An antibody faces an awkward problem when oily side chains lie right beside acidic ones on its target. Covering the oily groups is favorable, but an acid that loses its water needs a new polar partner. The site here, on immunity protein 51 of a polymorphic toxin system from Actinomycetes, poses that problem. All structures and outcomes below are computed, with binding judged from models of the complex and never measured.

The target sequence is: MSSSSPYLLVEEPTFVARFLLDPADSEESVANVDAFVDLPDASCWVLTIFTVDEVRRLLGVWRETGEVANGSYFYGVDAVIVPAPGIAVMTAAIRELVRSGDITSAGIRSEGSF

The starting antibody Fv is: VH: QVQLQESGPGLVKPSETLSLTCTVSGGSVNAFRTIWGWIRQPPGKGLEWIGSIYYSGFTNYNPSLKSRVTISVDTSKNQFSLKMNSMTAADTAVYYCARSPPHVGSLLQHLRGLYFDYWGQGTLVTVSS VL: QSALTQPPSVSGAPGQRVAISCTGSSANIGAGNYVHWYQQLPRTAPKLLIYGNNKRPSGVPDRFSGSQSGTSASLVITGLQPEDEADYFCQSTDNSGYAAVFGTGTKVTVL

A model of the two together, with the target as the first chain:
Amino acid sequence: MSSSSPYLLVEEPTFVARFLLDPADSEESVANVDAFVDLPDASCWVLTIFTVDEVRRLLGVWRETGEVANGSYFYGVDAVIVPAPGIAVMTAAIRELVRSGDITSAGIRSEGSF
Amino acid sequence: QVQLQESGPGLVKPSETLSLTCTVSGGSVNAFRTIWGWIRQPPGKGLEWIGSIYYSGFTNYNPSLKSRVTISVDTSKNQFSLKMNSMTAADTAVYYCARSPPHVGSLLQHLRGLYFDYWGQGTLVTVSS
Amino acid sequence: QSALTQPPSVSGAPGQRVAISCTGSSANIGAGNYVHWYQQLPRTAPKLLIYGNNKRPSGVPDRFSGSQSGTSASLVITGLQPEDEADYFCQSTDNSGYAAVFGTGTKVTVL
């Protein structure tokens, strides 16, 4: 068993992003990931980050399974959609959300342990 | 197929701490995006959700119990556990562990549709002197 | 928080239709959160019966159906069988703290 953190950490001057990757994904190809953004004021913001293609795929899957009203919409207040896969693209999106202050609107403030 | 089994003491003294363990077999307690829950049922009464733990260690508790509940995961033993302090007679119940299947959409949207597809058999905990 | 409200009991003869209501609030069912149903046979653990308002897991007969409207949900059992005598619980999520909340439970008696 690894004794290391279960997170892939990306440290930036203005935040730390913690990504929970599926072991089957790579840093370059991940299209659907849980992200936790730690800010200097000790707040933590929860996001789920998707590519456009992953959202399309999920809506198609839900149409077949009947989930989420037969895939008639995609909704999540913590959802952020990016144009391409990979941790680098997702980090760039987080960096802009933090810089603009939009992280507090795009994410959900964590009040518990992550 | 996943199976869940509760274990722990059947008798707890008032004011003491309950410790229960759920052993997972046929799957991993650390399975990606899986949520594990504890639910209780006082004799002859309804079900009450105690709390859940996400595979990452994130926990969510019933607000009425939050001050005295801790749920944790032990990946080396493939178990998750419930600790509830300051037990009283009102806490006498059958305690169930349960699984919620992995989410594929956003975490928040999954929590709004949280359900439990596999349950343990339950263990009776009596709070008595 | 508040439990979802269900009638304490309903009854029917074999072959009849029974319906169980589940009433919530604007903070749970009325917010669009899903409703799930569990069957609990005597002295057994609950078993998932309906999820996502109206979906049946593999192995659940099609005589069980669920629906949701407004702040309420309903479980319908058609062609009632003696083995359907059990307690039934609805469950949703309350947006206050994203807490799972169960209904008060309904005992179904087969006459």

HC and LC mark the antibody's heavy and light chains, and numbering runs sequentially along each chain shown. At the start, HC R33 forms a salt bridge with target D34, and HC F32 rests on target L21 and D22. In CDR-H3, HC S106, L107 and L108 hydrogen-bond to target D78, the leucines through their backbones. Each round edits the working design, the best so far, and is compared with it.

Round 1 changes HC Y to F at position 54, in CDR-H2. Predicted binding is essentially unchanged, and the working design stays. Removing the hydroxyl removes a hydrogen bond to target D34, and the ring finds no lasting contact, while HC F58 picks up target F36. That bond seems dispensable, perhaps because HC R33 still partners the acid.

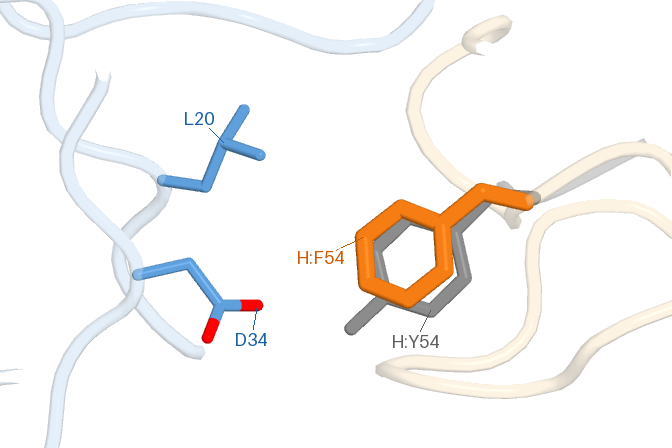
HC Y to F at position 54 near target L20 and D34, with the old side chain gray, the new one orange and target residues blue. The close-ups each come from a single predicted structure, whose polar contacts are dashed; the discussion ignores those that don't recur across predictions.

Round 2 combines HC T to N at position 59, HC R to I at position 112 and LC K to Y at position 55. The set is predicted to be harmful and is dropped. HC T59 and R112 only graze target S113 and Y75, respectively, and LC K55 lies against target G66. The variant cannot be placed reliably on the target, and no single edit can be blamed.

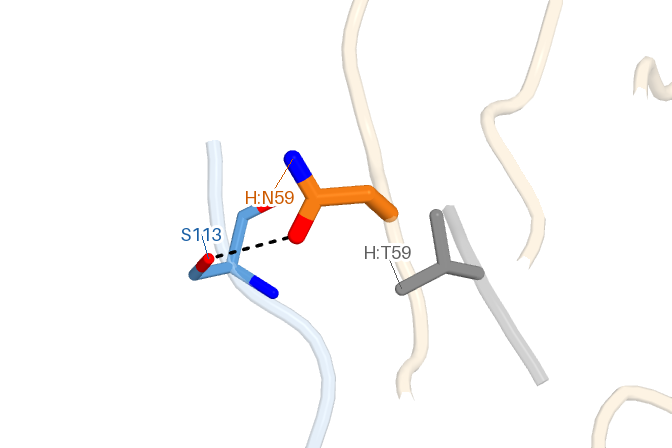
HC T to N at position 59, with target S113.

Round 3 changes HC L to K at position 107, in CDR-H3, and scores below the working design. The leucine's backbone hydrogen-bonds to target T48 and D78, whereas lysine yields no trustworthy complex. Nearby acids might seem to invite a positive charge, but the side chain probably needs to be nonpolar to seat this backbone.

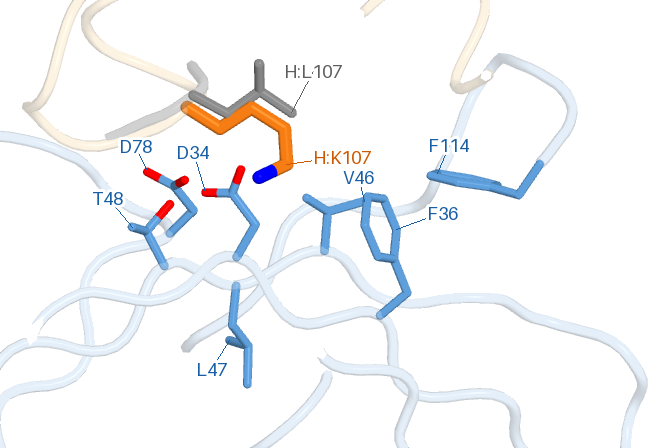
HC L to K at position 107, amid target D34, F36, T48 and D78.

Round 4 changes HC S to V at position 106. Predicted binding is reduced, so serine stays. It fits against target F50 and hydrogen-bonds to target D78, and with valine the binding mode becomes uncertain. Valine is bulkier and has no hydroxyl, so it may crowd the spot while leaving the acid short of a partner.

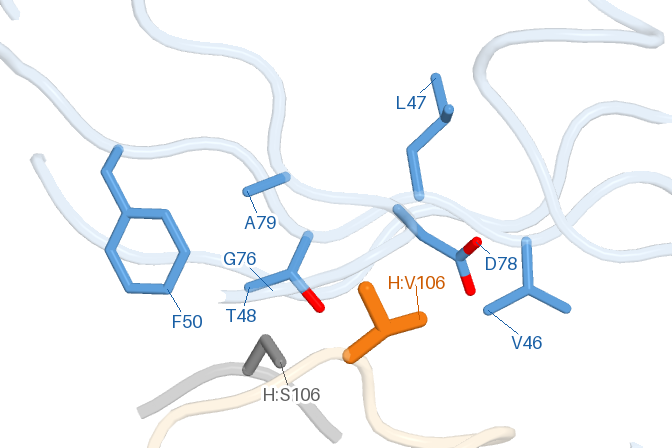
HC S to V at position 106, near target T48, F50 and D78.

Round 5 changes HC L to I at position 108. It scores far above the working design and is carried forward. Isoleucine keeps the backbone bond to target D78 and the packing against target V77, D78 and I108, and it also reaches target V46. HC L107 now meets target D34 as well. Moving the branch closer to the backbone apparently fits this oily patch better at no cost in size.

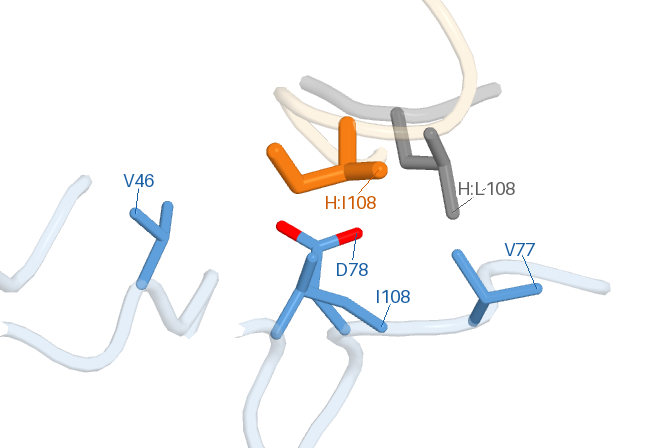
HC L to I at position 108, with target V46, V77, D78 and I108.

Round 6 changes HC V to Q at position 104, which is predicted to be helpful and joins the working design. Both residues make a backbone bond to target N32 and touch target L58, but glutamine gives up valine's packing against target W62. Nearby, HC S106 gains target T48 and HC L107 loses target D34. These contacts do not clearly explain the gain.

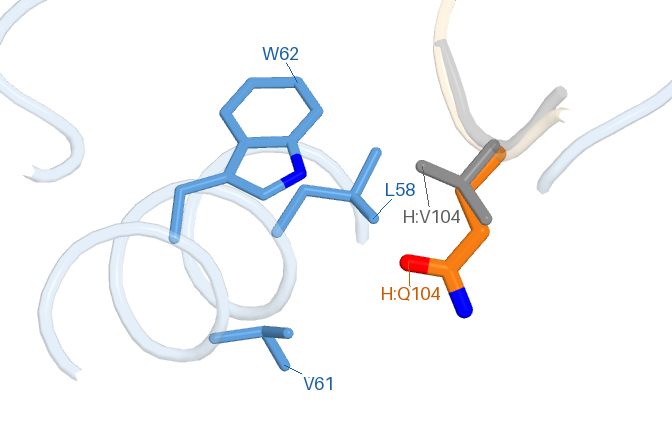
HC V to Q at position 104, beside target L58, V61 and W62.

Round 7 changes HC L to S at position 107. Predicted binding is sharply reduced, and the edit is discarded. In the working design, leucine leans on target F36 while its backbone binds target T48 and D78. Serine gives no dependable complex, plausibly because it is too small and polar to cover the aromatic ring.

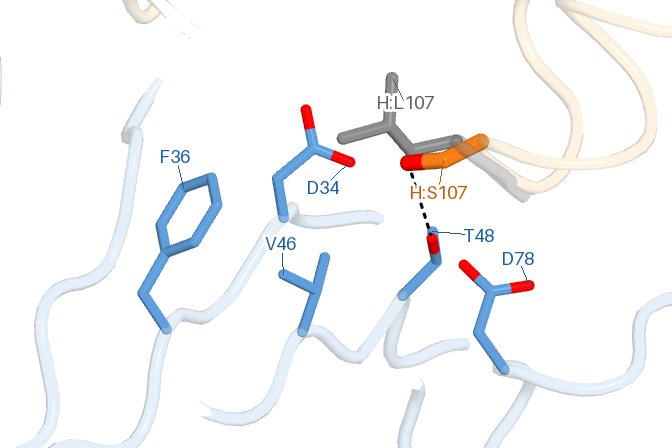
HC L to S at position 107, near target F36, T48 and D78.

Round 8 makes three HC edits: F to L at position 58, G to L at position 105 and L to I at position 107. Together they score below the working design and are set aside. The antibody shifts, and HC L58 trades target F36 and S113 for P6 and L20, keeping F114. HC L105 makes only glancing contact. HC I107 still touches target F36, but its backbone binds target D34 instead of T48 and D78. New LC contacts with target E111 and G112 evidently do not compensate, though the edits cannot be judged separately.

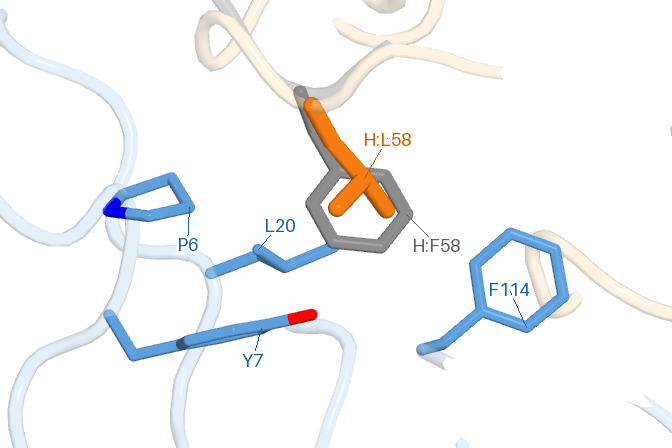
HC F to L at position 58, with target P6, Y7, L20 and F114 and the old binder overlaid on the new pose.

Round 9 changes HC L to G at position 107. This is predicted to be very harmful, with no credible complex, and leucine stays. Glycine could in principle make the same backbone bonds, but it offers nothing to target F36 and loosens the loop. Taken with lysine and serine, it suggests that those bonds rely on a nonpolar side chain holding the loop in place.

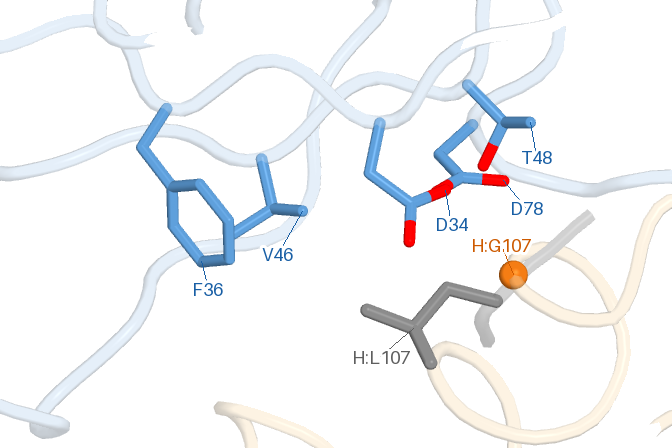
HC L to G at position 107, near target F36, T48 and D78.

Round 10 makes three HC edits: F to R at position 32, T to V at position 59 and R to Y at position 112. The variant scores far below the working design and is dropped. HC R32 forms salt bridges with target D22 and D25 but lacks the old packing on target L21. HC V59 holds target S113 backbone to backbone, and HC Y112 has no stable contact. The antibody also moves, parting HC I108 from target V46 and HC S106 from target T48. Whichever edit is responsible, new salt bridges do not guarantee a better interface.

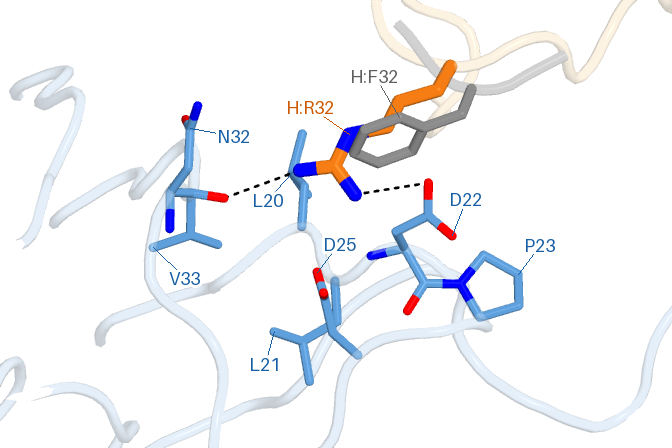
HC F to R at position 32, with target L21, D22, D25 and N32.

Round 11 combines HC F to Y at position 32, HC S to Q at position 56 and LC Y to Q at position 98. Predicted binding is reduced, and none is kept. HC Y32 retains target L21 and D22 and adds L20, while HC Q56 leaves target L20 and merely brushes the target's N-terminal stretch. LC Q98 loses the tyrosine's contact with target F114. That loss may matter, but the whole pose shifts and the cause stays open.

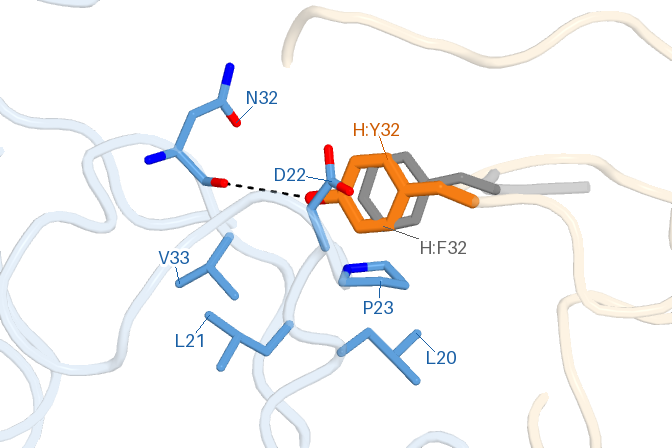
HC F to Y at position 32, beside target L20, L21 and D22.

Round 12 changes LC Y to P at position 98, in CDR-L3. It scores far below the working design, which stands. Tyrosine lies against target F114, and the proline variant has no reliable placement. Proline removes the aromatic ring and constrains the backbone, and either effect could be responsible.

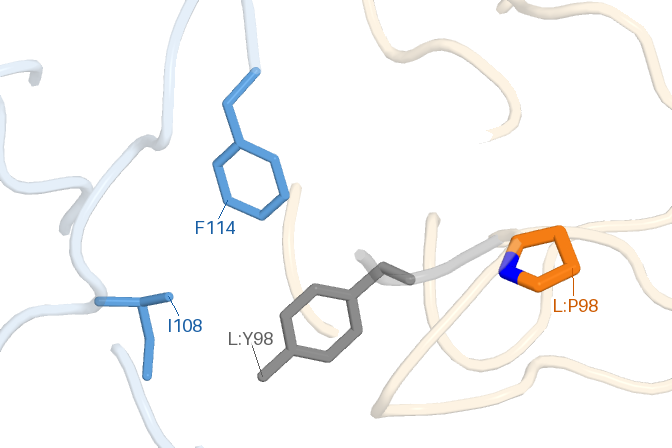
LC Y to P at position 98, with target I108 and F114 and the variant overlaid on the earlier pose.

Round 13 changes HC G to V at position 105. The edit is predicted to be strongly harmful and is rejected. Glycine skims target T48, F50 and W62, while valine presses on W62, so the contacts alone do not explain the loss. Leucine here was also part of a losing set, and the loop may need glycine's small size or backbone freedom.

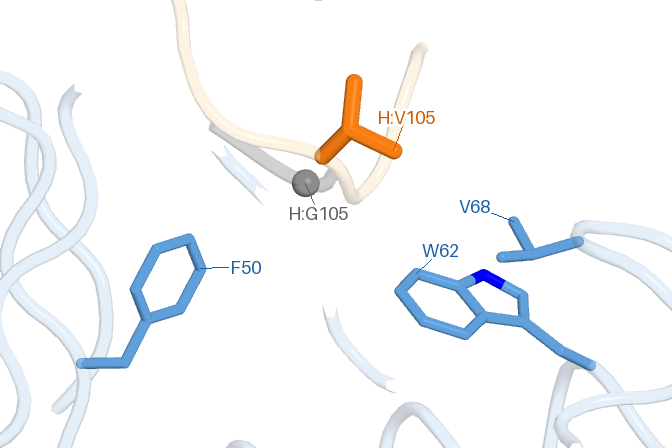
HC G to V at position 105, near target F50, W62 and V68.

Round 14 makes three HC edits: G to E at position 57, G to N at position 113 and L to I at position 114. Predicted binding is improved, and all three enter the working design. Where glycine had no steady contact, HC E57 forms a salt bridge with target R18 and both packs against and hydrogen-bonds to target Y7. HC positions 113 and 114 have no persistent target contact before or after. HC Y55 gains target P6 and L20, and HC H103 bonds to target D34, although HC S106 loses target T48. Glutamate is the likeliest contributor, but it is never tested alone.

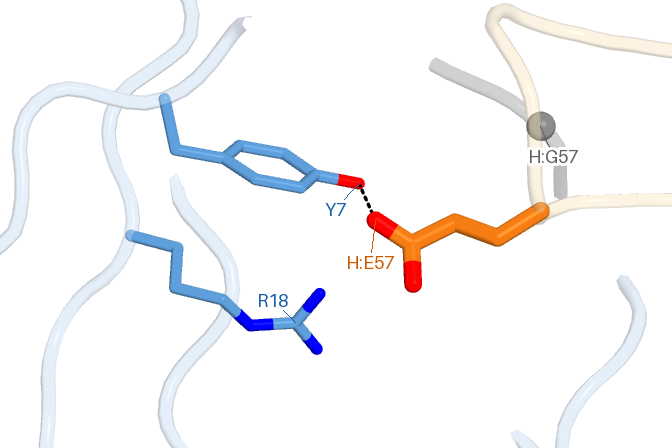
HC G to E at position 57, with target Y7 and R18 and the old binder overlaid on the new pose.

Round 15 changes HC L to F at position 111, in CDR-H3. Predicted binding is greatly reduced, so leucine remains. Both side chains touch target F114, but with phenylalanine, HC H103 and Q104 lose their hydrogen bonds to target D34 and W62, respectively. HC F58 also swaps target Y7 for S110. The larger ring seems to keep its own contact by displacing other parts of the interface.

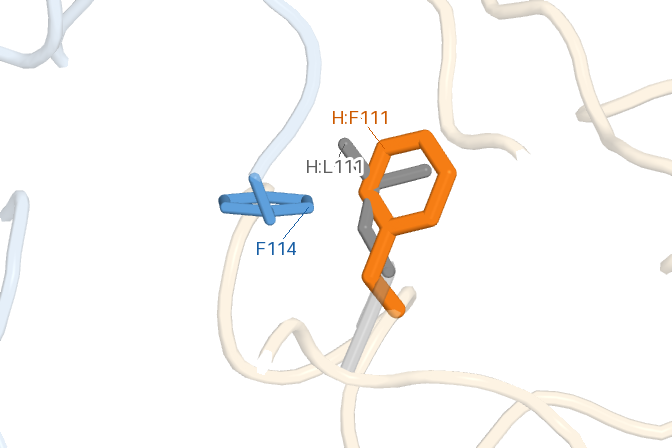
HC L to F at position 111, against target F114.

Round 16 makes three HC edits: R to I at position 33, Y to E at position 55 and I to G at position 108. They are predicted to be very harmful and are not kept. The edits remove the charge that pairs with target D34, the ring on target P6 and L20, and the side chain lying on target V46, V77 and I108. No convincing complex results, and each loss could contribute.

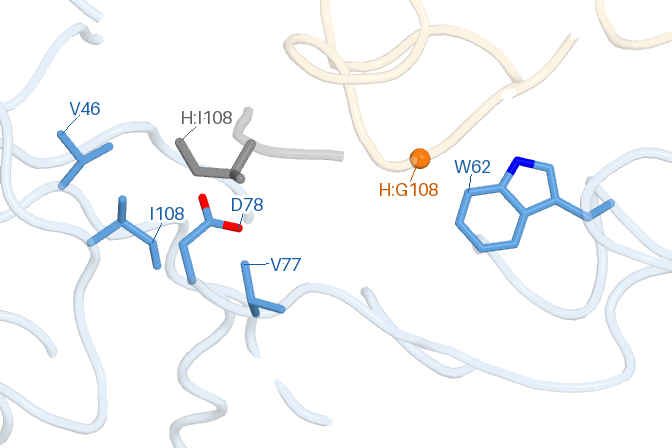
HC I to G at position 108, with target V46, V77, D78 and I108 and the variant overlaid on the earlier pose.

The best design overall is the one from round 14, carrying HC E57, Q104, I108, N113 and I114. It scores far above the start, and its interface is predicted with confidence.

Its sequence is: VH: QVQLQESGPGLVKPSETLSLTCTVSGGSVNAFRTIWGWIRQPPGKGLEWIGSIYYSEFTNYNPSLKSRVTISVDTSKNQFSLKMNSMTAADTAVYYCARSPPHQGSLIQHLRNIYFDYWGQGTLVTVSS VL: QSALTQPPSVSGAPGQRVAISCTGSSANIGAGNYVHWYQQLPRTAPKLLIYGNNKRPSGVPDRFSGSQSGTSASLVITGLQPEDEADYFCQSTDNSGYAAVFGTGTKVTVL

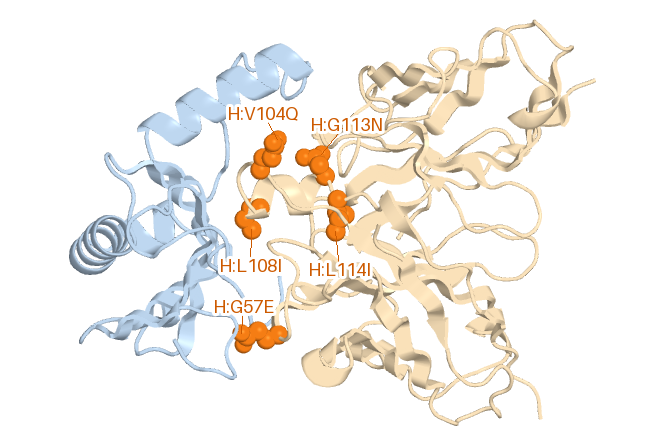
The whole final complex, with the target pale blue, the binder pale orange and side chains that differ from the start as orange spheres.

For this target, the predictions favor a closely fitted CDR-H3: glycine at HC 105, a small hydroxyl at HC 106 for target D78, leucine at HC 107 against target F36, and isoleucine at HC 108 reaching target V46. The backbone of HC 107 and 108 should stay bonded to target D78. Glutamine is preferred to valine at HC 104, and target F114 is best met by leucine at HC 111 and tyrosine at LC 98. With less direct evidence, the models support arginine at HC 33 for target D34, an acid at HC 57 for target R18, and aromatic rings at HC 32, 55 and 58.

They argue against added bulk at HC 105, 106 or 111, a charged or tiny side chain at HC 107, proline at LC 98, and new contacts that come at the price of the existing CDR-H3 fit.